Target, a DUF4232 domain-containing protein from Longispora: MLVGAFYACSDPSSPKKTGAVKTTASTPDAVPSTASPSAPAPSGTPSPVPGQGAVTPCTDDEISVTVRTDRDPVPSAAFLRIFIKIKNTSARTCSRDLGADAQEAQIKQGEKRIWSSDDCNALHGTNVVSLAPNTDGQEFFTDWNTTSSSPSTCKEGRALVEQGSYQVFGRLGTKMSAPANFRVS

Starting design, a 70-residue minibinder: KLYTLDDLKKILKKLKKISNGEAELEQLSKDYMVVYGRVKASDGNYYYVYFIFKKKGDKWKLFREEVNKE

Modelled complex:
């Protein structure tokens, strides 16, 4: 099943799901060797060349994560495409893991967890990329088949969700989007 | 028309032929089954094609067809 995987939508310069640095042994967001902003005591004239210099990880405040759906409502037993857009909203180049391990779509109804793209058949991997400042962002998608899920409930234990109103969230690492509302009909 | 599981497997086989093996038969829930595949259309784009079946007794009835551009 291809549901629960995220695919890059359109930008050939965008990061793709390719092997980069893994966590624990390999995450570049743990490379703070140049992370400290210098106190500029003597210098009033450093002119960094844009896009050059050491790349440190983007903070959550430097990243925008937004989510949208391809339609509203989605008929029961049909497929809903969920888009997650990731944008560096800062003025500096910074790095961020955009791989499958870092991304998640979550569907909730009130406080009730309904489905996650990390349940069952989830893709794994890291893809640490440098993000240029103030771009239009990069968009990824995953498809949802209107069934509930849990970490232990895959194909045989799923049920079609009831008609009604739901919310979807996008996650990149520790950053969560605002919800997007949609209906199942 | 009502389909047996063997009928669904035949549909899967046909879909595998036109999708270069990128097709699956999957049970969505107790009451729903899907046969789907990734197909290159004449416009050069790839599409996901879904045939969704609803359980009727011990057989299945075509419930919905969907096509979504990749």
């Amino acid at each position: 099943m291809l549901v629960g995987a995220f695919y890059a939508c359109s930008d050939p310069s965008s990061p793709k799901k390719t092997g980069a640095v893994k966590t624990t042994a390999s995450t570049p967001d743990a490379v703070p060797s140049t992370a400290s902003p210098s106190a500029p005591a003597p210098s009033g004239t450093p002119s960094p060349v844009p896009g050059q210099g050491a790349v440190t990880p983007c903070t959550d405040d430097e990243i925008s994560v937004t989510v949208r759906t391809d339609r509203d409502p989605v008929p029961s037993a049909a497929f809903l495409r969920i888009f997650i857009k990731i944008k560096n909203t800062s003025a500096r180049t910074c790095s961020r893991d955009l791989g499958a391990d870092a991304q998640e779509a979550q569907i909730k109804q009130g406080e009730k967890r309904i489905w996650s793209s990390d349940d069952c058949n989830a893709l794994h991997g890291t893809n640490v990329v440098s993000l240029a400042p103030n771009t239009d962002g990069q968009e990824f998608f995953t498809d949802w088949n209107t069934t509930s899920s849990s970490p232990s409930t895959c194909k045989e234990g799923r049920a079609l969700v009831e008609q009604g109103s739901y919310q979807v969230f996008g996650r990149l690492g520790t950053k969560m989007s605002a919800p997007a509302n949609f209906r199942v009909s | 028309k009502l389909y047996t599981l063997d009928d669904l497997k035949k549909i899967l086989k046909k879909l595998k032929k036109i999708s270069n093996g990128e097709a699956e038969l999957e049970q969505l829930s107790k009451d729903y089954m899907v046969v789907y595949g990734r197909v290159k259309a004449s416009d050069g784009n790839y599409y996901y094609v879904y045939f969704i079946f609803k359980k009727k007794g011990d057989k299945w009835k075509l419930f919905r067809e969907e096509v979504n551009k990749e």

The binder sets its four strands against a site made mostly of target loops, centered on Pro75 through Phe79, with strand residues Arg81 and Phe141 nearby. The structures here are computer models, so every effect on binding is a prediction, not a measurement. Each step alters the template, meaning the best design so far.

## Step 1: strands 2 and 4

Tyr36Leu + Arg64Tyr is predicted to weaken binding. In the template, Tyr36 hydrogen-bonds to the backbone of target Leu2, while Arg64 lies against target Pro75 and Ala78 and bonds to the Ser76 backbone. Leucine cannot form a side-chain hydrogen bond, and tyrosine lacks arginine's flexible reach, but the variant docks too uncertainly to show what matters.

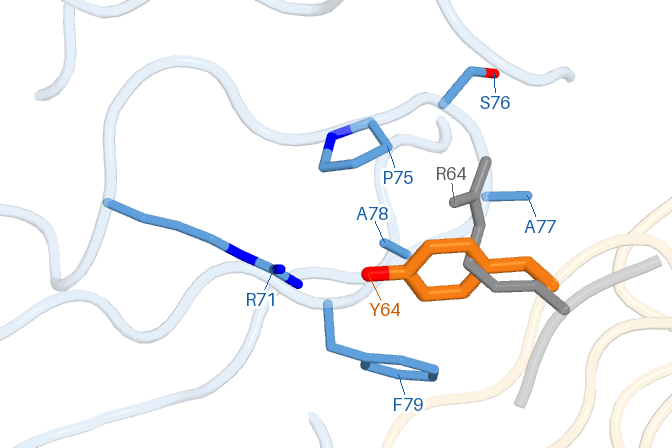
Arg64Tyr, laid onto the template's pose near target Pro75 through Phe79, with the old side chain gray, the new one orange and target residues blue. These views use one predicted model apiece and draw its polar contacts as dashes; some don't hold up in repeat predictions, and the text doesn't count them.

## Step 2: strands 1 and 2

With Ser29Glu + Tyr36Ile, predicted affinity is lower. Ser29 only grazes target Arg158 and Leu160. Glutamate might suit the arginine but brings charge near the leucine, and isoleucine gives up the Tyr36 hydrogen bond. No reliable pose emerges.

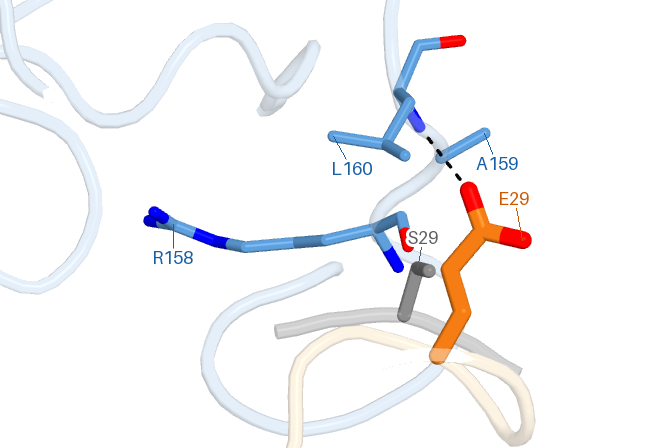
Ser29Glu beside target Arg158, Ala159 and Leu160.

## Step 3: neighbors on strand 1

Leu28Lys + Ser29Glu has a negative predicted effect. Leu28 rests against target Asn145, and the pair turns an uncharged patch into a charged one. That may suit this surface poorly, though the modeled placement is doubtful.

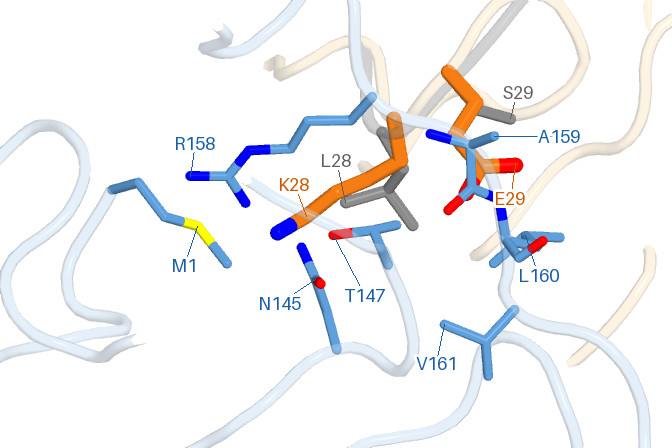
Leu28Lys + Ser29Glu, laid onto the template's pose near target Asn145, Arg158 and Leu160.

## Step 4: position 68

Asn68Gln lowers predicted affinity. Asn68, on strand 4, just brushes target Phe79, and glutamine keeps the amide while adding one carbon. The variant has no dependable pose, and the contacts do not explain the loss.

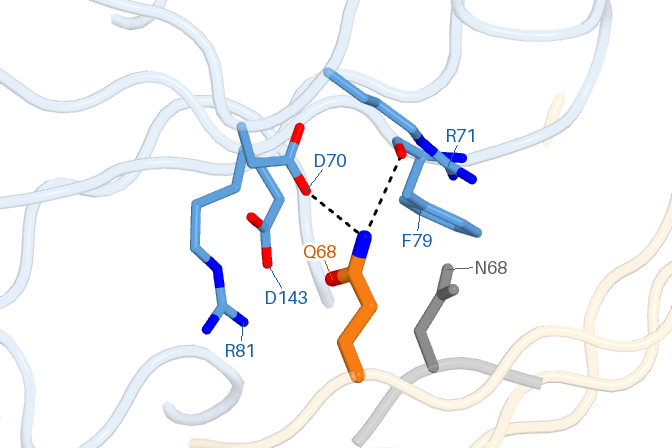
Asn68Gln near target Asp70, Phe79 and Arg81.

## Step 5: strands 1 and 3

For Gln27Leu + Lys56Glu, the predicted effect is negative. Gln27 hardly reaches target Lys155, and Lys56 has no lasting partner. The pair removes an amide and reverses a charge, but the uncertain docking leaves the cause open. The starting design remains the template.

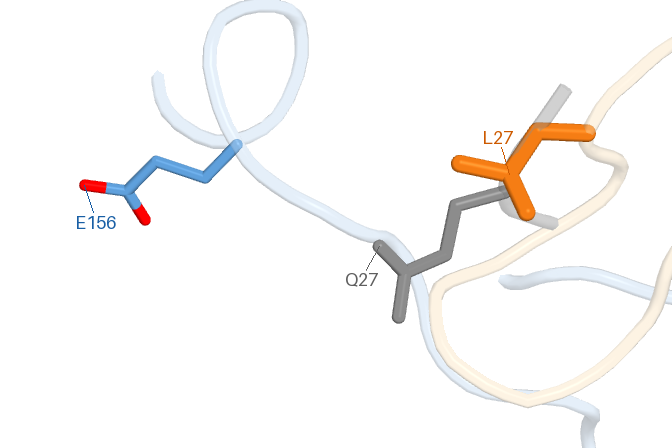
Gln27Leu beside target Glu156.

## Step 6: positions 29 and 50

Ser29Ala + Tyr50Arg is predicted to strengthen binding, and becomes the template. Ala29 nestles against target Leu160, which serine only grazed. On strand 3, Arg50 keeps the tyrosine's contact with target Phe79, reaches Met1 and forms a salt bridge with Asp143, despite sitting near the positive Arg81.

Arginine plausibly fits because its stem can lie on a ring while its tip meets an acid. The pose also shifts, bringing binder Leu28 onto target Phe79, and neither substitution can take sole credit.

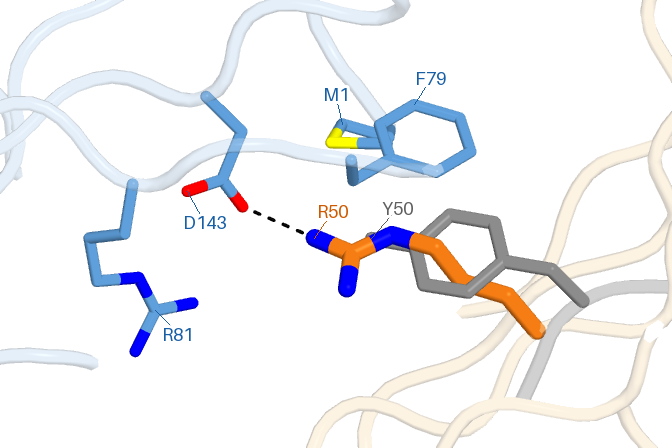
Tyr50Arg among target Met1, Phe79, Arg81 and Asp143.

## Step 7: position 48

Tyr48Trp makes predicted affinity much higher and is carried forward. The tyrosine on strand 3 lay against target Arg81 and Phe141, whereas tryptophan meets Leu2 and Tyr7. Its broader ring system probably covers these hydrophobic groups well. Elsewhere, binder Arg64 gains a hydrogen bond to the backbone of target Ala77. This time a single substitution accounts for the gain.

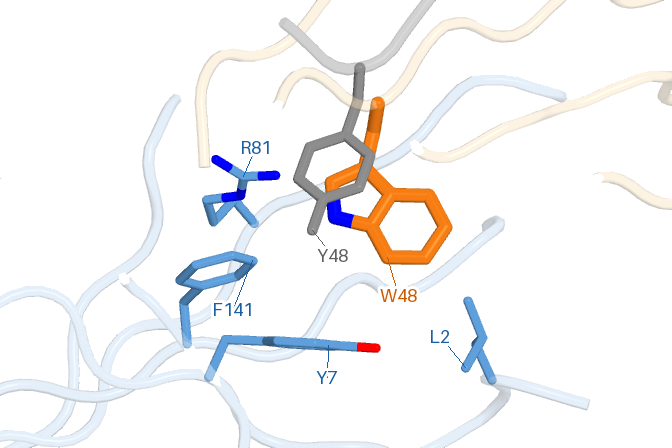
Tyr48Trp among target Leu2, Tyr7, Arg81 and Phe141.

## Step 8: positions 29 and 32

The predicted effect of Ala29Arg + Tyr32His is strongly negative. Both original residues touch target Leu160, and Tyr32, on strand 2, also covers Ala77. A long charged chain and a smaller polar ring probably suit this nonpolar patch poorly, though no trustworthy pose confirms it.

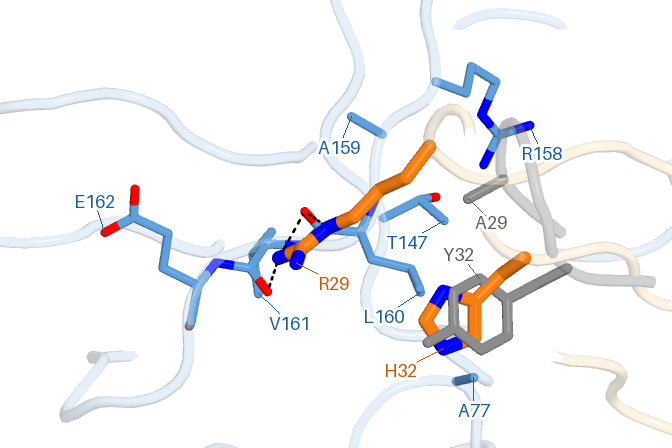
Ala29Arg + Tyr32His near target Ala77, Arg158 and Leu160.

## Step 9: positions 24 and 28

Glu24Lys + Leu28His is predicted to weaken binding greatly. Glu24 only skims target Met1, but Leu28 now fits against both Phe79 and Asn145. The variant cannot be placed reliably. As in step 3, a more polar residue at 28 may be costly, but again another substitution accompanies it.

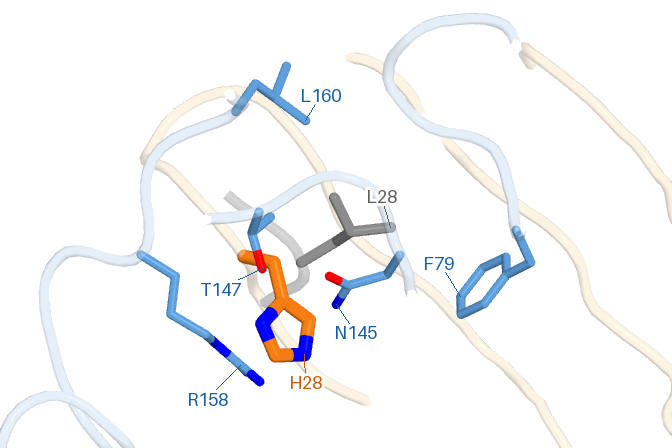
Leu28His, laid onto the template's pose near target Phe79 and Asn145.

## Step 10: strands 1 and 4

Predicted affinity is much lower with Glu26Arg + Phe63Met. Arg26 forms a salt bridge with target Glu156, where glutamate merely brushed Met1, but Met63 fails to keep the phenylalanine's contact with target Ala77.

The pose shifts, separating binder Trp48 from target Leu2 and binder Glu70 from target Pro15, and breaking the Arg64 bond to Ala77. The new charge pair apparently cannot offset these losses.

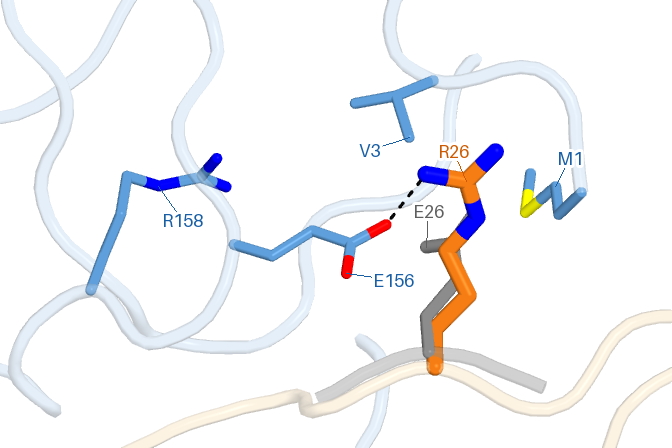
Glu26Arg near target Met1, Glu156 and Arg158.

## Step 11: positions 24 and 26

Glu24Ile + Glu26Leu has a large negative predicted effect. Both glutamates make only glancing contact with target Met1, so hydrophobic replacements might seem a good match. Yet no convincing pose results, and those faint contacts do not explain so large a drop.

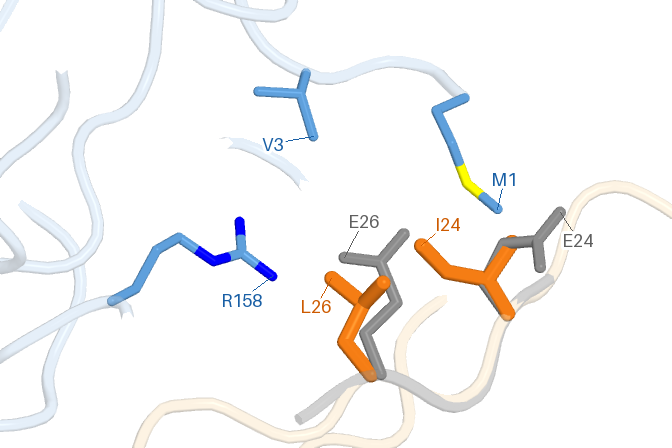
Glu24Ile + Glu26Leu, laid onto the template's pose near target Met1, Val3 and Arg158.

## Step 12: the binder's C-terminus

Asn68Met + Glu70Gln sharply lowers predicted affinity. Met68 leans on target Arg81, which asparagine scarcely reached. However, the terminal Glu70 sat against target Tyr7 and Pro15, and glutamine only skims these and its other neighbors. Binder Trp48 also loses target Tyr7, and Arg64 loses its bond to target Ala77, suggesting that the disturbance spreads.

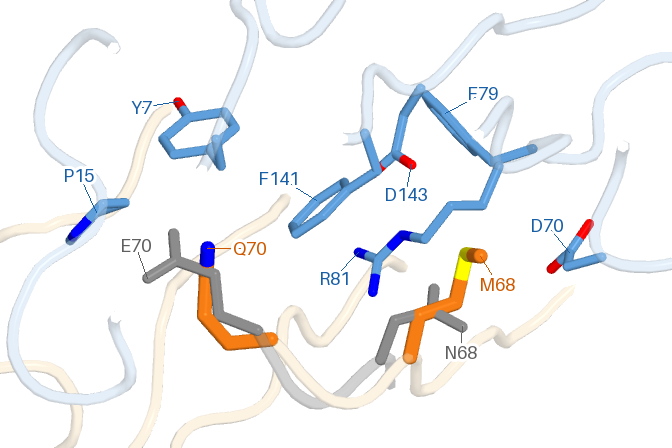
Asn68Met + Glu70Gln near target Tyr7, Pro15, Arg81 and Phe141.

## Step 13: positions 26 and 64

Glu26Gln + Arg64Lys is predicted to weaken binding substantially. Glu26 has little contact to lose, while Arg64 bonds to the backbones of target Ser76 and Ala77. Lysine keeps the charge but lacks the broad guanidinium group that can span such a loop. That is a plausible cause, but the pose is unreliable and the lost charge at 26 may also count.

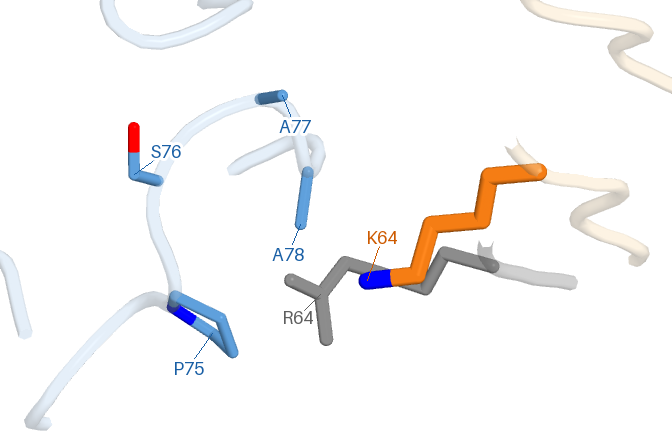
Arg64Lys beside target Pro75, Ser76, Ala77 and Ala78.

## Step 14: position 70

Glu70Gln alone has a negative predicted effect. The side chain leaves target Tyr7 and Pro15 for Phe141, and the pose shifts. Binder Gln27 and Arg38 pick up target Glu156 and Ser14, respectively, but Trp48 loses target Leu2. The acid may help position the binder. The drop is smaller than in step 12, suggesting that Met68 adds a cost there.

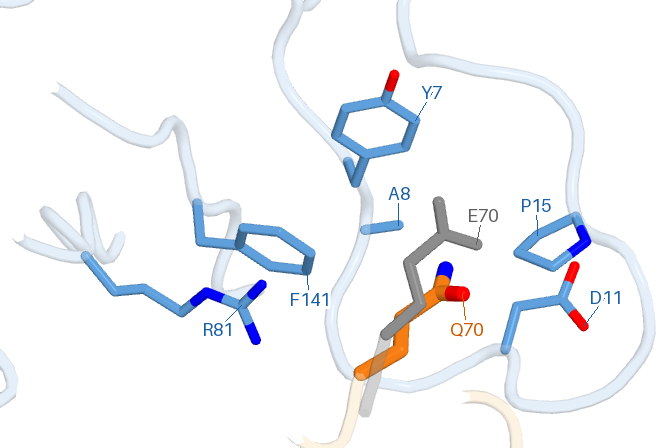
Glu70Gln near target Tyr7, Pro15, Arg81 and Phe141.

## Step 15: positions 36 and 68

With Tyr36Trp + Asn68Gln, predicted affinity is higher, and the pair enters the template. Tyr36 has by now only faint contact with target Met1 and Leu2, and Trp36 has no steady partner. Gln68 hydrogen-bonds to target Asp70 and lies along Arg81, probably thanks to its extra length. As the pose shifts, binder Trp48 trades target Leu2 for Phe141, and Glu70 leaves target Pro15.

Asn68Gln alone lowered predicted affinity in step 4, so its value may depend on the intervening substitutions or on Trp36. Trp36 could also be contributing indirectly.

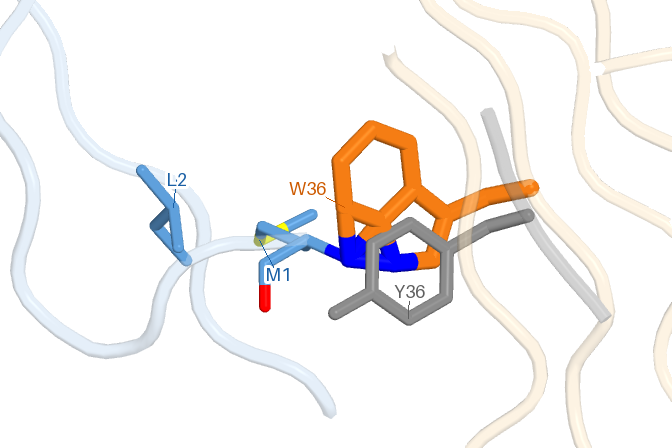
Tyr36Trp near target Met1 and Leu2.

## Step 16: positions 27 and 50

Gln27Arg + Arg50Trp is predicted to weaken binding considerably. Arg27 makes closer contact with target Glu156 than glutamine did. Trp50 touches target Phe79 and Asp143 but cannot keep the salt bridge. In the shifted pose, binder Trp36 gains target Leu2 while Leu28 loses Phe79. Together with step 6, this suggests that position 50 benefits from a positive charge, though neither step isolates it.

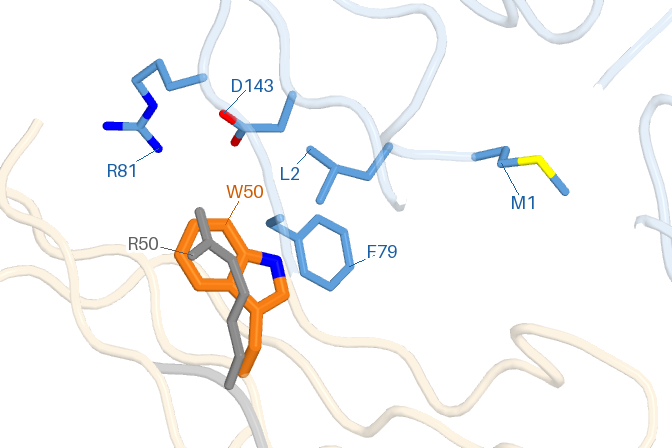
Arg50Trp near target Phe79, Arg81 and Asp143.

## The resulting design

The best design comes from step 15 and carries Ser29Ala + Tyr36Trp + Tyr48Trp + Tyr50Arg + Asn68Gln. Its predicted affinity is much higher than the starting design's, and its interface is modeled with confidence.

Final sequence: KLYTLDDLKKILKKLKKISNGEAELEQLAKDYMVVWGRVKASDGNYYWVRFIFKKKGDKWKLFREEVQKE

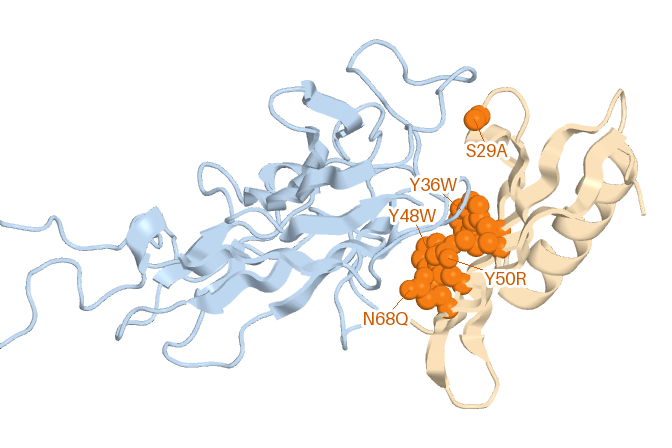
The whole final complex, with the target pale blue, the binder pale orange and the side chains that differ from the start as orange spheres.

## What this target wants

The predictions favor nonpolar cover for target Phe79, supplied by binder Leu28, Val34, Ile52 and the stem of Arg50. Beside it, small Ala29 and aromatic Tyr32 meet target Leu160, while Tyr32 and Phe63 cover target Ala77. The clearest single gain is a large aromatic at binder position 48, where tryptophan ends up against target Tyr7 and Phe141.

The favored polar groups have specific partners. Binder Arg50 pairs with target Asp143, and Arg64 bonds to the backbones of target Ser76 and Ala77. Binder Glu66, never varied, pairs with target Arg71, and the Lys69 backbone bonds to target Arg81. Gln68 reaches target Asp70, though its benefit appears to depend on context.

The models argue against neutralizing binder Glu70. More tentatively, since these substitutions come in pairs, they disfavor charged or more polar residues at 28 and 29, aliphatic ones at 36, and replacing Glu24, Glu26, Tyr32, Arg50, Phe63 or Arg64. Even a new salt bridge can accompany lower predicted affinity when established contacts slip.